Client: The target is dodecin from Clostridia, possibly just one domain of it: MDIEKHLIITGTSETSWKDAITKTITEASKTIDYISGIKILEQRAKIDGNKISEYFVDLDLTFLIDLNRKDDK

The starting nanobody is: QLQLVESGGGLVQAGGSMRLSCAASGSISDYLMGWHRQAPGKQRELVAAISGDILIYDDSVKGRFTISRDNTKNTVYLQMNSLKVEDTAVYYCARIVSIFREEDNYWGQGTQVTVSS

Modelled complex:
């Protein structure tokens, strides 16, 4: 039986909110084995000199663990 | 072998500020680096982490703590502002290999932070 777990992560990008999301999933995948979904909680931007200088996204990242396999080791 | 050495901990009054440093014996630029804390009788919990443009903050410290790094010095920093008594804990620097399997991570020895009212 798989159990859903959640981790709240903020991603950043100088390019776009989409890039922030993509980079966050890629980086999280290095440390989390079974990412199954995301929910976008908030999109934010920093303004500097009348331009967006940085994009931020808060994600609720869902991943799965197998309780039986967790206890096997 | 990677070594992580924390410094900067100590006693501080509530509302005060403190900066922790973590010196790594090797490059940190390609890794998720972070700070965890463990209060007496509690599980160790993630406080903040940084990798490239990815930032993770626990909700209880967001807006008060800032993680940063200097890749040329192989050093990670945690700036802690508006400190509260509940921030009292041993703070550990980590190179994070797995969020789930903490035994896979590289850990420093820890530095005590005590916030008095």
């Amino acid at each position: 039986m798989d159990i859903e777990k959640h981790l709240i992560i903020t991603g950043t990008s100088e390019t776009s909110w989409k890039d922030a999301i993509t980079k966050t999933i890629t980086e999280a995948s290095k440390t989390i084995d079974y990412i199954s979904g995301i929910k976008i909680l908030e999109q934010r931007a920093k303004i500097d000199g009348n331009k967006i200088s940085e994009y931020f996204v808060d994600l609720d990242l869902t991943f799965l663990i197998d309780l039986n396999r967790k206890d096997d080791k | 072998q990677l070594q992580l050495v924390e410094s900067g901990g100590g006693l501080v009054q509530a509302g005060g500020s403190m900066r922790l440093s973590c010196a790594a014996s090797g490059s940190i630029s390609d890794y998720l680096m972070g700070w965890h804390r463990q209060a007496p009788g509690k599980q160790r919990e993630l406080v903040a982490a940084i990798s490239g443009d990815i930032l993770i903050y626990d909700d209880s410290v967001k807006g008060r703590f800032t993680i940063s790094r200097d890749n040329t010095k192989n050093t990670v920093y945690l700036q802690m502002n508006s400190l509260k008594v509940e921030d009292t804990a041993v703070y550990y620097c980590a190179r994070i290999v797995s969020i789930f399997r903490e035994e896979d991570n590289y850990w420093g020895q820890g530095t005590q932070v005590t916030v008095s009212s």

What does the site look like?

Consultant: It spans a helix, neighbouring strands and loops. All structures and outcomes here come from computation, with none measured in an experiment. Numbering is sequential along each chain, without an antibody scheme.

Client: What does I54Q+S98Y, in the binder's CDR2 and CDR3, do?

Consultant: The start has no reliable placement, so its contacts are unknown. This design ranks lower. Its placement is also uncertain, leaving no structural explanation.

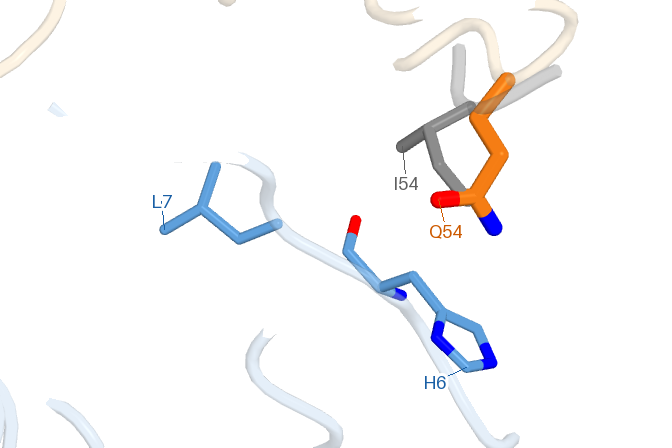
I54Q near target His6 and Leu7, with the old binder laid onto the new pose, the old side chain gray, the new orange and target residues blue. In every panel, a dashed line is a polar contact in that particular model; a bond that most other predictions lack is treated as absent in the text.

Client: And I54V+L55I, both in CDR2?

Consultant: It ranks lower than the start. Both substitutions stay hydrophobic, but there is no trustworthy pose to interpret.

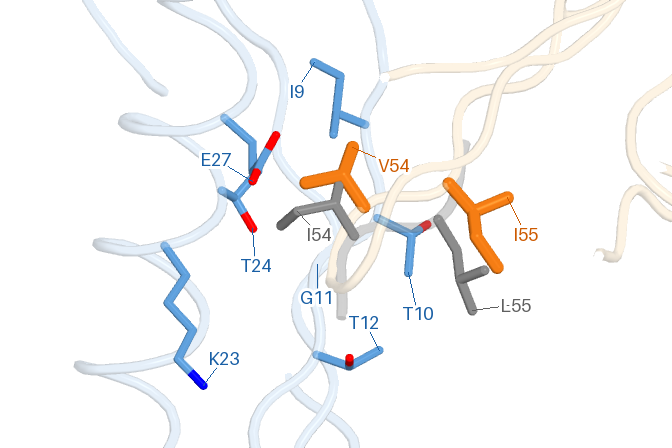
I54V+L55I beside target Ile9 to Thr12, Thr24 and Glu27.

Client: What about L32K+S51N+V97M+R101N, across all three CDRs?

Consultant: Lower as well. The binder remains unplaced, and no substitution can be singled out.

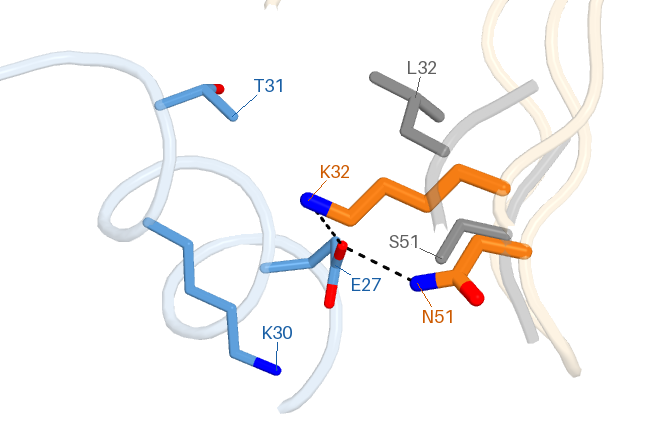
L32K+S51N near target Glu27, Lys30 and Thr31.

Client: How does I54V+S98D fare?

Consultant: Trimming a CDR2 side chain while adding an acid to CDR3 ranks lower, again without dependable contacts.

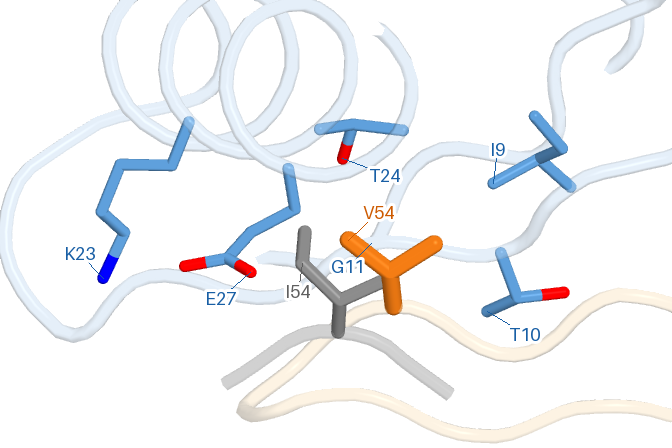
I54V beside target Ile9, Thr24 and Glu27.

Client: And S98Y+I99T, within CDR3?

Consultant: That ranks lower, with its pose unresolved. The start remains the parent, meaning the best design so far.

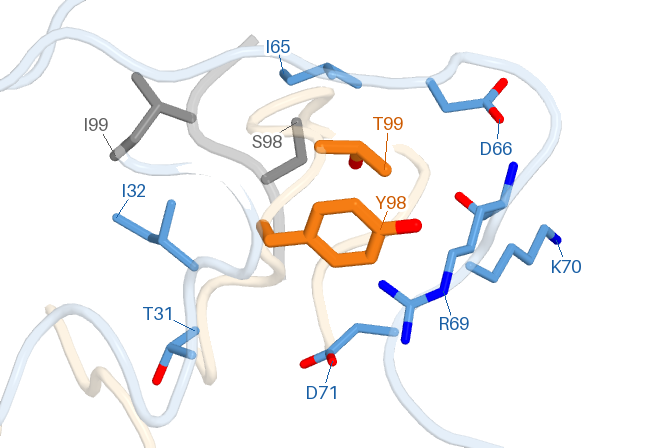
S98Y+I99T near target Thr31, Ile32, Ile65 and Arg69, with the old binder laid onto the new pose.

Client: What happens with L32I+E102L, in CDR1 and CDR3?

Consultant: It ranks far higher and becomes the parent. There is now a credible pose, with binder Ile32 against Lys30 and Thr31 of the target's helix. Binder Leu102 has no consistent partner. A better fit at the helix or removal of the glutamate's charge could be responsible; the pair doesn't separate them.

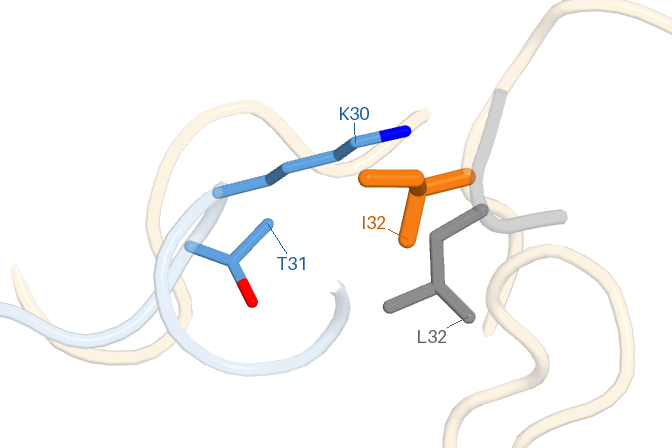
L32I beside target Lys30 and Thr31.

Client: Next is I32T+I54V. What do those isoleucines touch?

Consultant: Binder Ile32 has those helix contacts, and Ile54 rests against target Ile9, Thr24 and Glu27. The design ranks higher, and both substitutions carry forward. Thr32 keeps target Thr31, while Val54 keeps target Thr24 and Glu27. The binder's Gly52 backbone loses a hydrogen bond to that glutamate. These reduced contacts don't explain the gain.

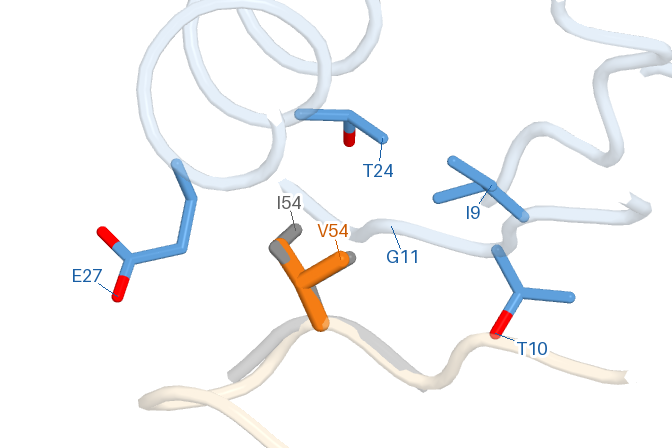
I54V with target Ile9, Thr24 and Glu27.

Client: What about D53T+V54F in CDR2?

Consultant: Binder Asp53 lies against target Thr12, and Val54 against the helix. The result ranks far lower. Thr53 makes a backbone hydrogen bond with target Thr12 and meets target Lys23, while Phe54 reaches target Ile9, Thr24, Glu27 and Ala28. But the pose shifts: binder Thr32 and Leu46 lose their packing, and Ser51 its hydrogen bond to target Glu27. The bulky ring may gain local contacts by displacing the rest.

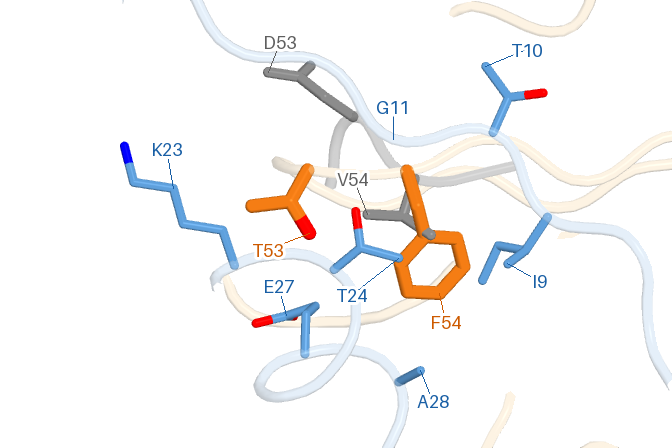
D53T+V54F among target Ile9, Lys23, Thr24, Glu27 and Ala28.

Client: And D53L+Y57R+F100Q+R101K?

Consultant: In CDR2, Asp53 meets target Thr12, and Tyr57 pairs backbones with target Ile8. In CDR3, Phe100 leans on target Ile65, and Arg101 grazes target Asp71 and Asp72. This combination ranks higher and is the new parent.

Leu53 retains the Thr12 contact. Arg57 keeps the backbone bond, adding packing against target Ile8 and a hydrogen bond to target Thr10. Gln100 hydrogen-bonds to the backbone of target Asp33 and Leu64 and lies against target Asp33 and Phe63. An amide can both donate and accept, which suits exposed backbone. The new bonds plausibly outweigh repulsion between binder Lys101 and target Arg69, though no substitution is isolated.

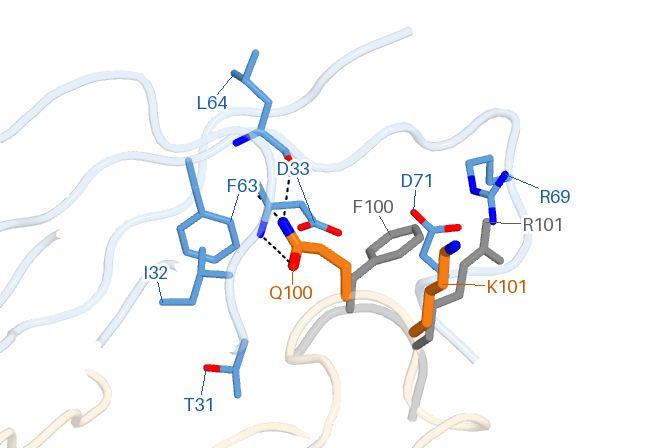
F100Q+R101K near target Asp33, Phe63, Leu64 and Arg69.

Client: What does S51K+I96W do?

Consultant: Ser51 in CDR2 hydrogen-bonds to target Glu27, and Ile96 in CDR3 sits against target Thr31. The design ranks far lower. Lys51 forms a salt bridge with that glutamate but comes near the target's positive Lys30. Trp96 still meets target Thr31, while binder Thr32 and Ile99 lose it. Repulsion and crowding at the helix are both likely costs.

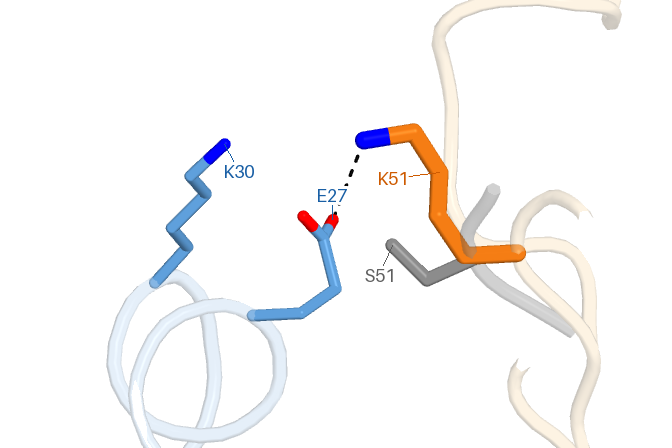
S51K beside target Glu27 and Lys30.

Client: How about G52L+L102M?

Consultant: Binder Gly52 skims target Glu27, and Leu102 rests on target Lys73. This one ranks lower. Leu52 still only skims the glutamate, and Met102 finds no stable partner. Binder Leu53 trades target Thr12 for Glu27, and Val54 gains target Ile9, suggesting that replacing the flexible glycine rearranges CDR2.

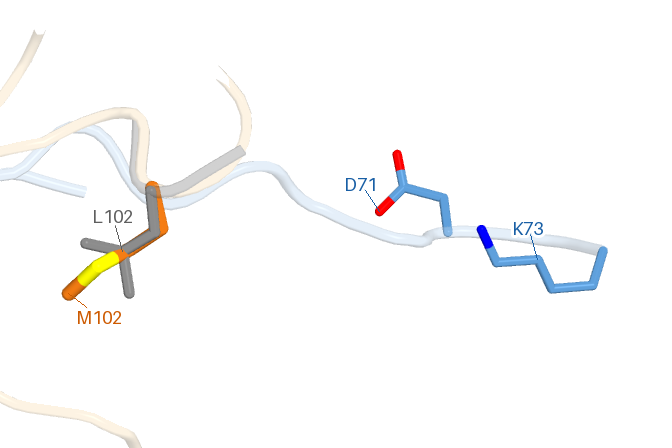
L102M near target Asp71 and Lys73.

Client: And S51A+I96G, where the parent holds target Glu27 and Thr31?

Consultant: Far lower than the parent. Binder Ala51 lacks the hydroxyl for the hydrogen bond, and Gly96 has no side chain to reach the helix. Those losses probably matter more than binder Lys101 no longer sitting near target Arg69.

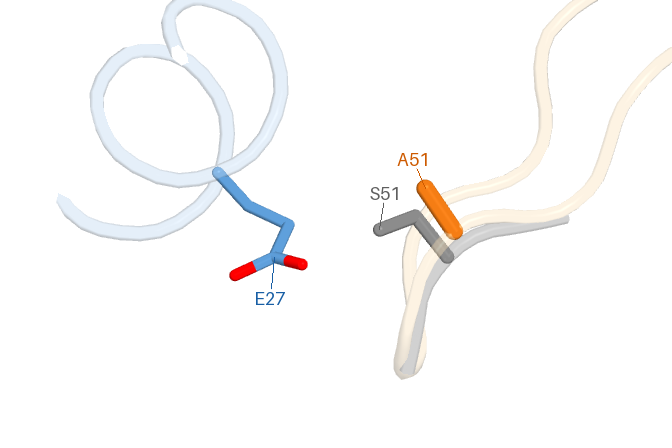
S51A beside target Glu27.

Client: What about R57Y+V97P+Q100R+E103G?

Consultant: Binder Arg57 engages target Ile8 and Thr10, and Gln100 bonds to target backbone. Val97 brushes target Lys30 and Thr31, and Glu103 target Lys70. The design ranks lower. Tyr57 keeps only the backbone pairing, Pro97 stays marginal, Gly103 makes no lasting contact, and binder Ile96 loses target Thr31. Arg100 gains a salt bridge to target Asp33 and broader packing, but gives up the backbone bonds and approaches target Arg69. That may be a poor exchange, although proline could also distort CDR3.

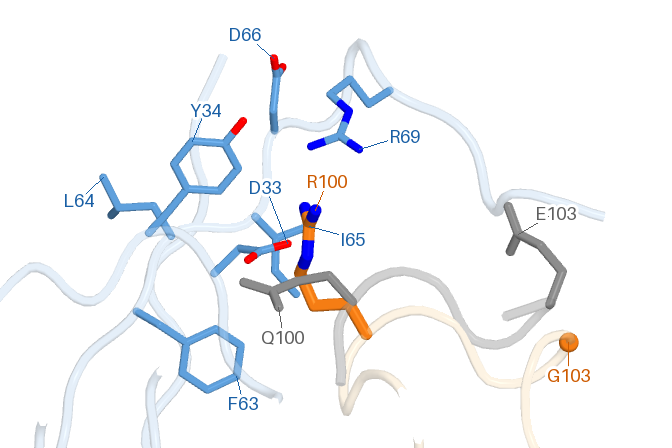
Q100R+E103G near target Asp33, Tyr34, Phe63, Ile65 and Arg69.

Client: And K101V+L102G?

Consultant: Binder Lys101 sits near target Arg69, and Leu102 against target Lys73. The ranking is about the same, so the parent stays. Val101 meets target Asp71, and the Gly102 backbone hydrogen-bonds to target Asp72. This stretch of CDR3 seems to have several comparable ways of meeting the target's charged tail.

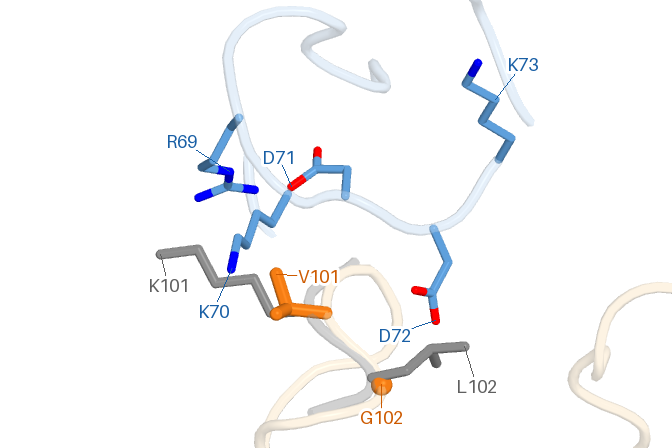
K101V+L102G along target Arg69 to Lys73.

Client: How does S51G+L55V+S98T+E103T compare?

Consultant: Binder Ser51 bonds to target Glu27, and Leu55 pairs backbones with target Thr10. Ser98 and Glu103 lightly touch target Thr31 and Lys70, respectively. It ranks lower. Val55 preserves the pairing, Thr98 stays peripheral, and Thr103 has no regular partner. Gly51 loses the hydrogen bond and binder Ile99 its packing against target Thr31. Those are the likely costs, despite a new contact between binder Asp59 and target Ile8.

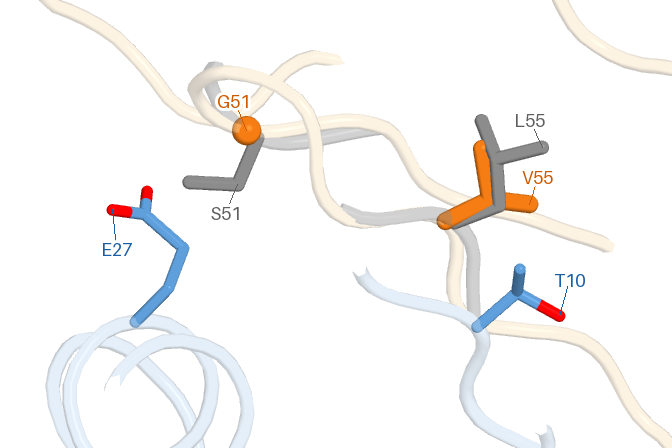
S51G+L55V with target Thr10 and Glu27.

Client: What about I56M+R57Y in CDR2?

Consultant: Binder Ile56 lies against target Leu7 and Ile9, and Arg57 against target Ile8 and Thr10. This design is roughly level with the parent, which is kept. Met56 touches target Ile9 and Ala28, and Tyr57 retains just the backbone bond. Strand pairing may matter more here than arginine's extra contacts, unless methionine compensates.

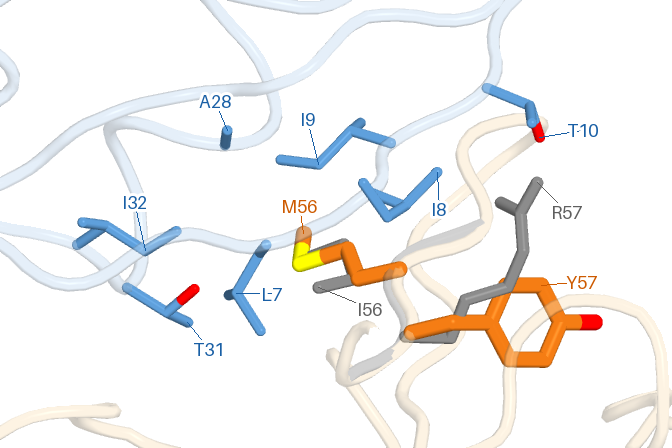
I56M+R57Y beside target Leu7 to Thr10 and Ala28.

Client: And T32S+S51A+G52L+V97L?

Consultant: Binder Thr32 contacts target Thr31, Ser51 bonds to target Glu27, and Gly52 and Val97 graze the same helix. The design ranks far lower. Ser32 and Leu97 make only glancing contact, while Ala51 and Leu52 lie against the glutamate without bonding to it. Nonpolar contact is probably a poor replacement for a hydroxyl beside that charge.

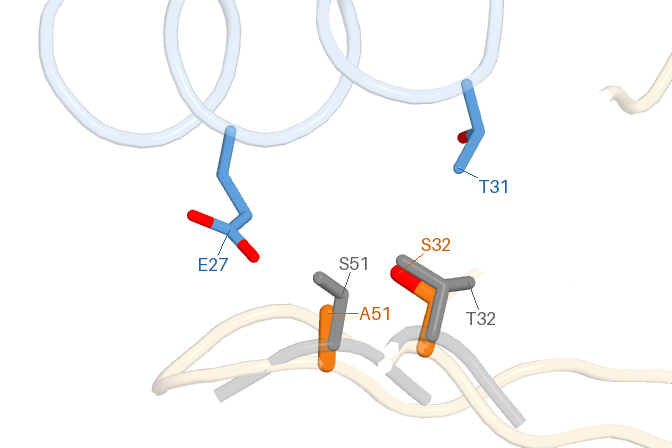
T32S+S51A near target Glu27 and Thr31.

Client: Which design is best overall?

Consultant: The one carrying L32T+D53L+I54V+Y57R+F100Q+R101K+E102L. It ranks far higher than the start and has a confidently predicted interface: QLQLVESGGGLVQAGGSMRLSCAASGSISDYTMGWHRQAPGKQRELVAAISGLVLIRDDSVKGRFTISRDNTKNTVYLQMNSLKVEDTAVYYCARIVSIQKLEDNYWGQGTQVTVSS

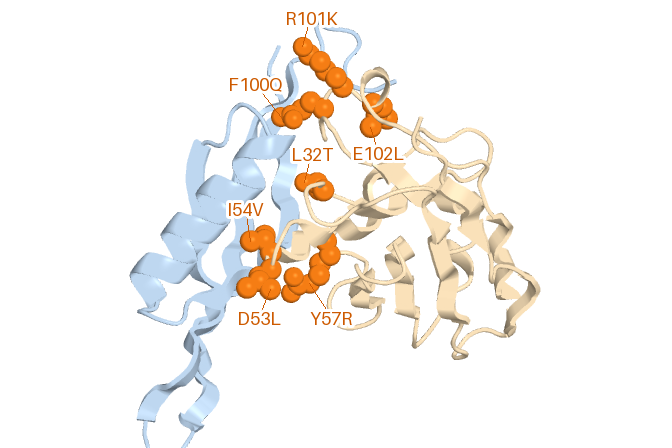
The whole final complex, with the target pale blue, the binder pale orange and side chains that differ from the start as orange spheres.

Client: So what does this target want from a binder?

Consultant: The predictions favor a CDR2 that pairs with the target's strand, through backbone bonds from binder positions 55 and 57 to target Thr10 and Ile8, with a hydrophobic side chain at 56. Framework Leu46 and Lys62 add contacts to target Leu7 and Ile8.

At the helix, they favor a small hydrogen-bond donor at binder 51 facing target Glu27, a compact residue such as valine at 54, and binder Thr32, Ile96 and Ile99 gathered around target Thr31. Every design replacing Ser51 ranks lower, though always alongside other substitutions. Further along CDR3, glutamine at 100 appears to suit the target's backbone, while 101 and 102 look more tolerant.

They disfavor designs with large aromatics at 54 or 96, glycine at 96, or a salt bridge gained by sacrificing hydrogen bonds and putting positive charge near target Lys30 or Arg69.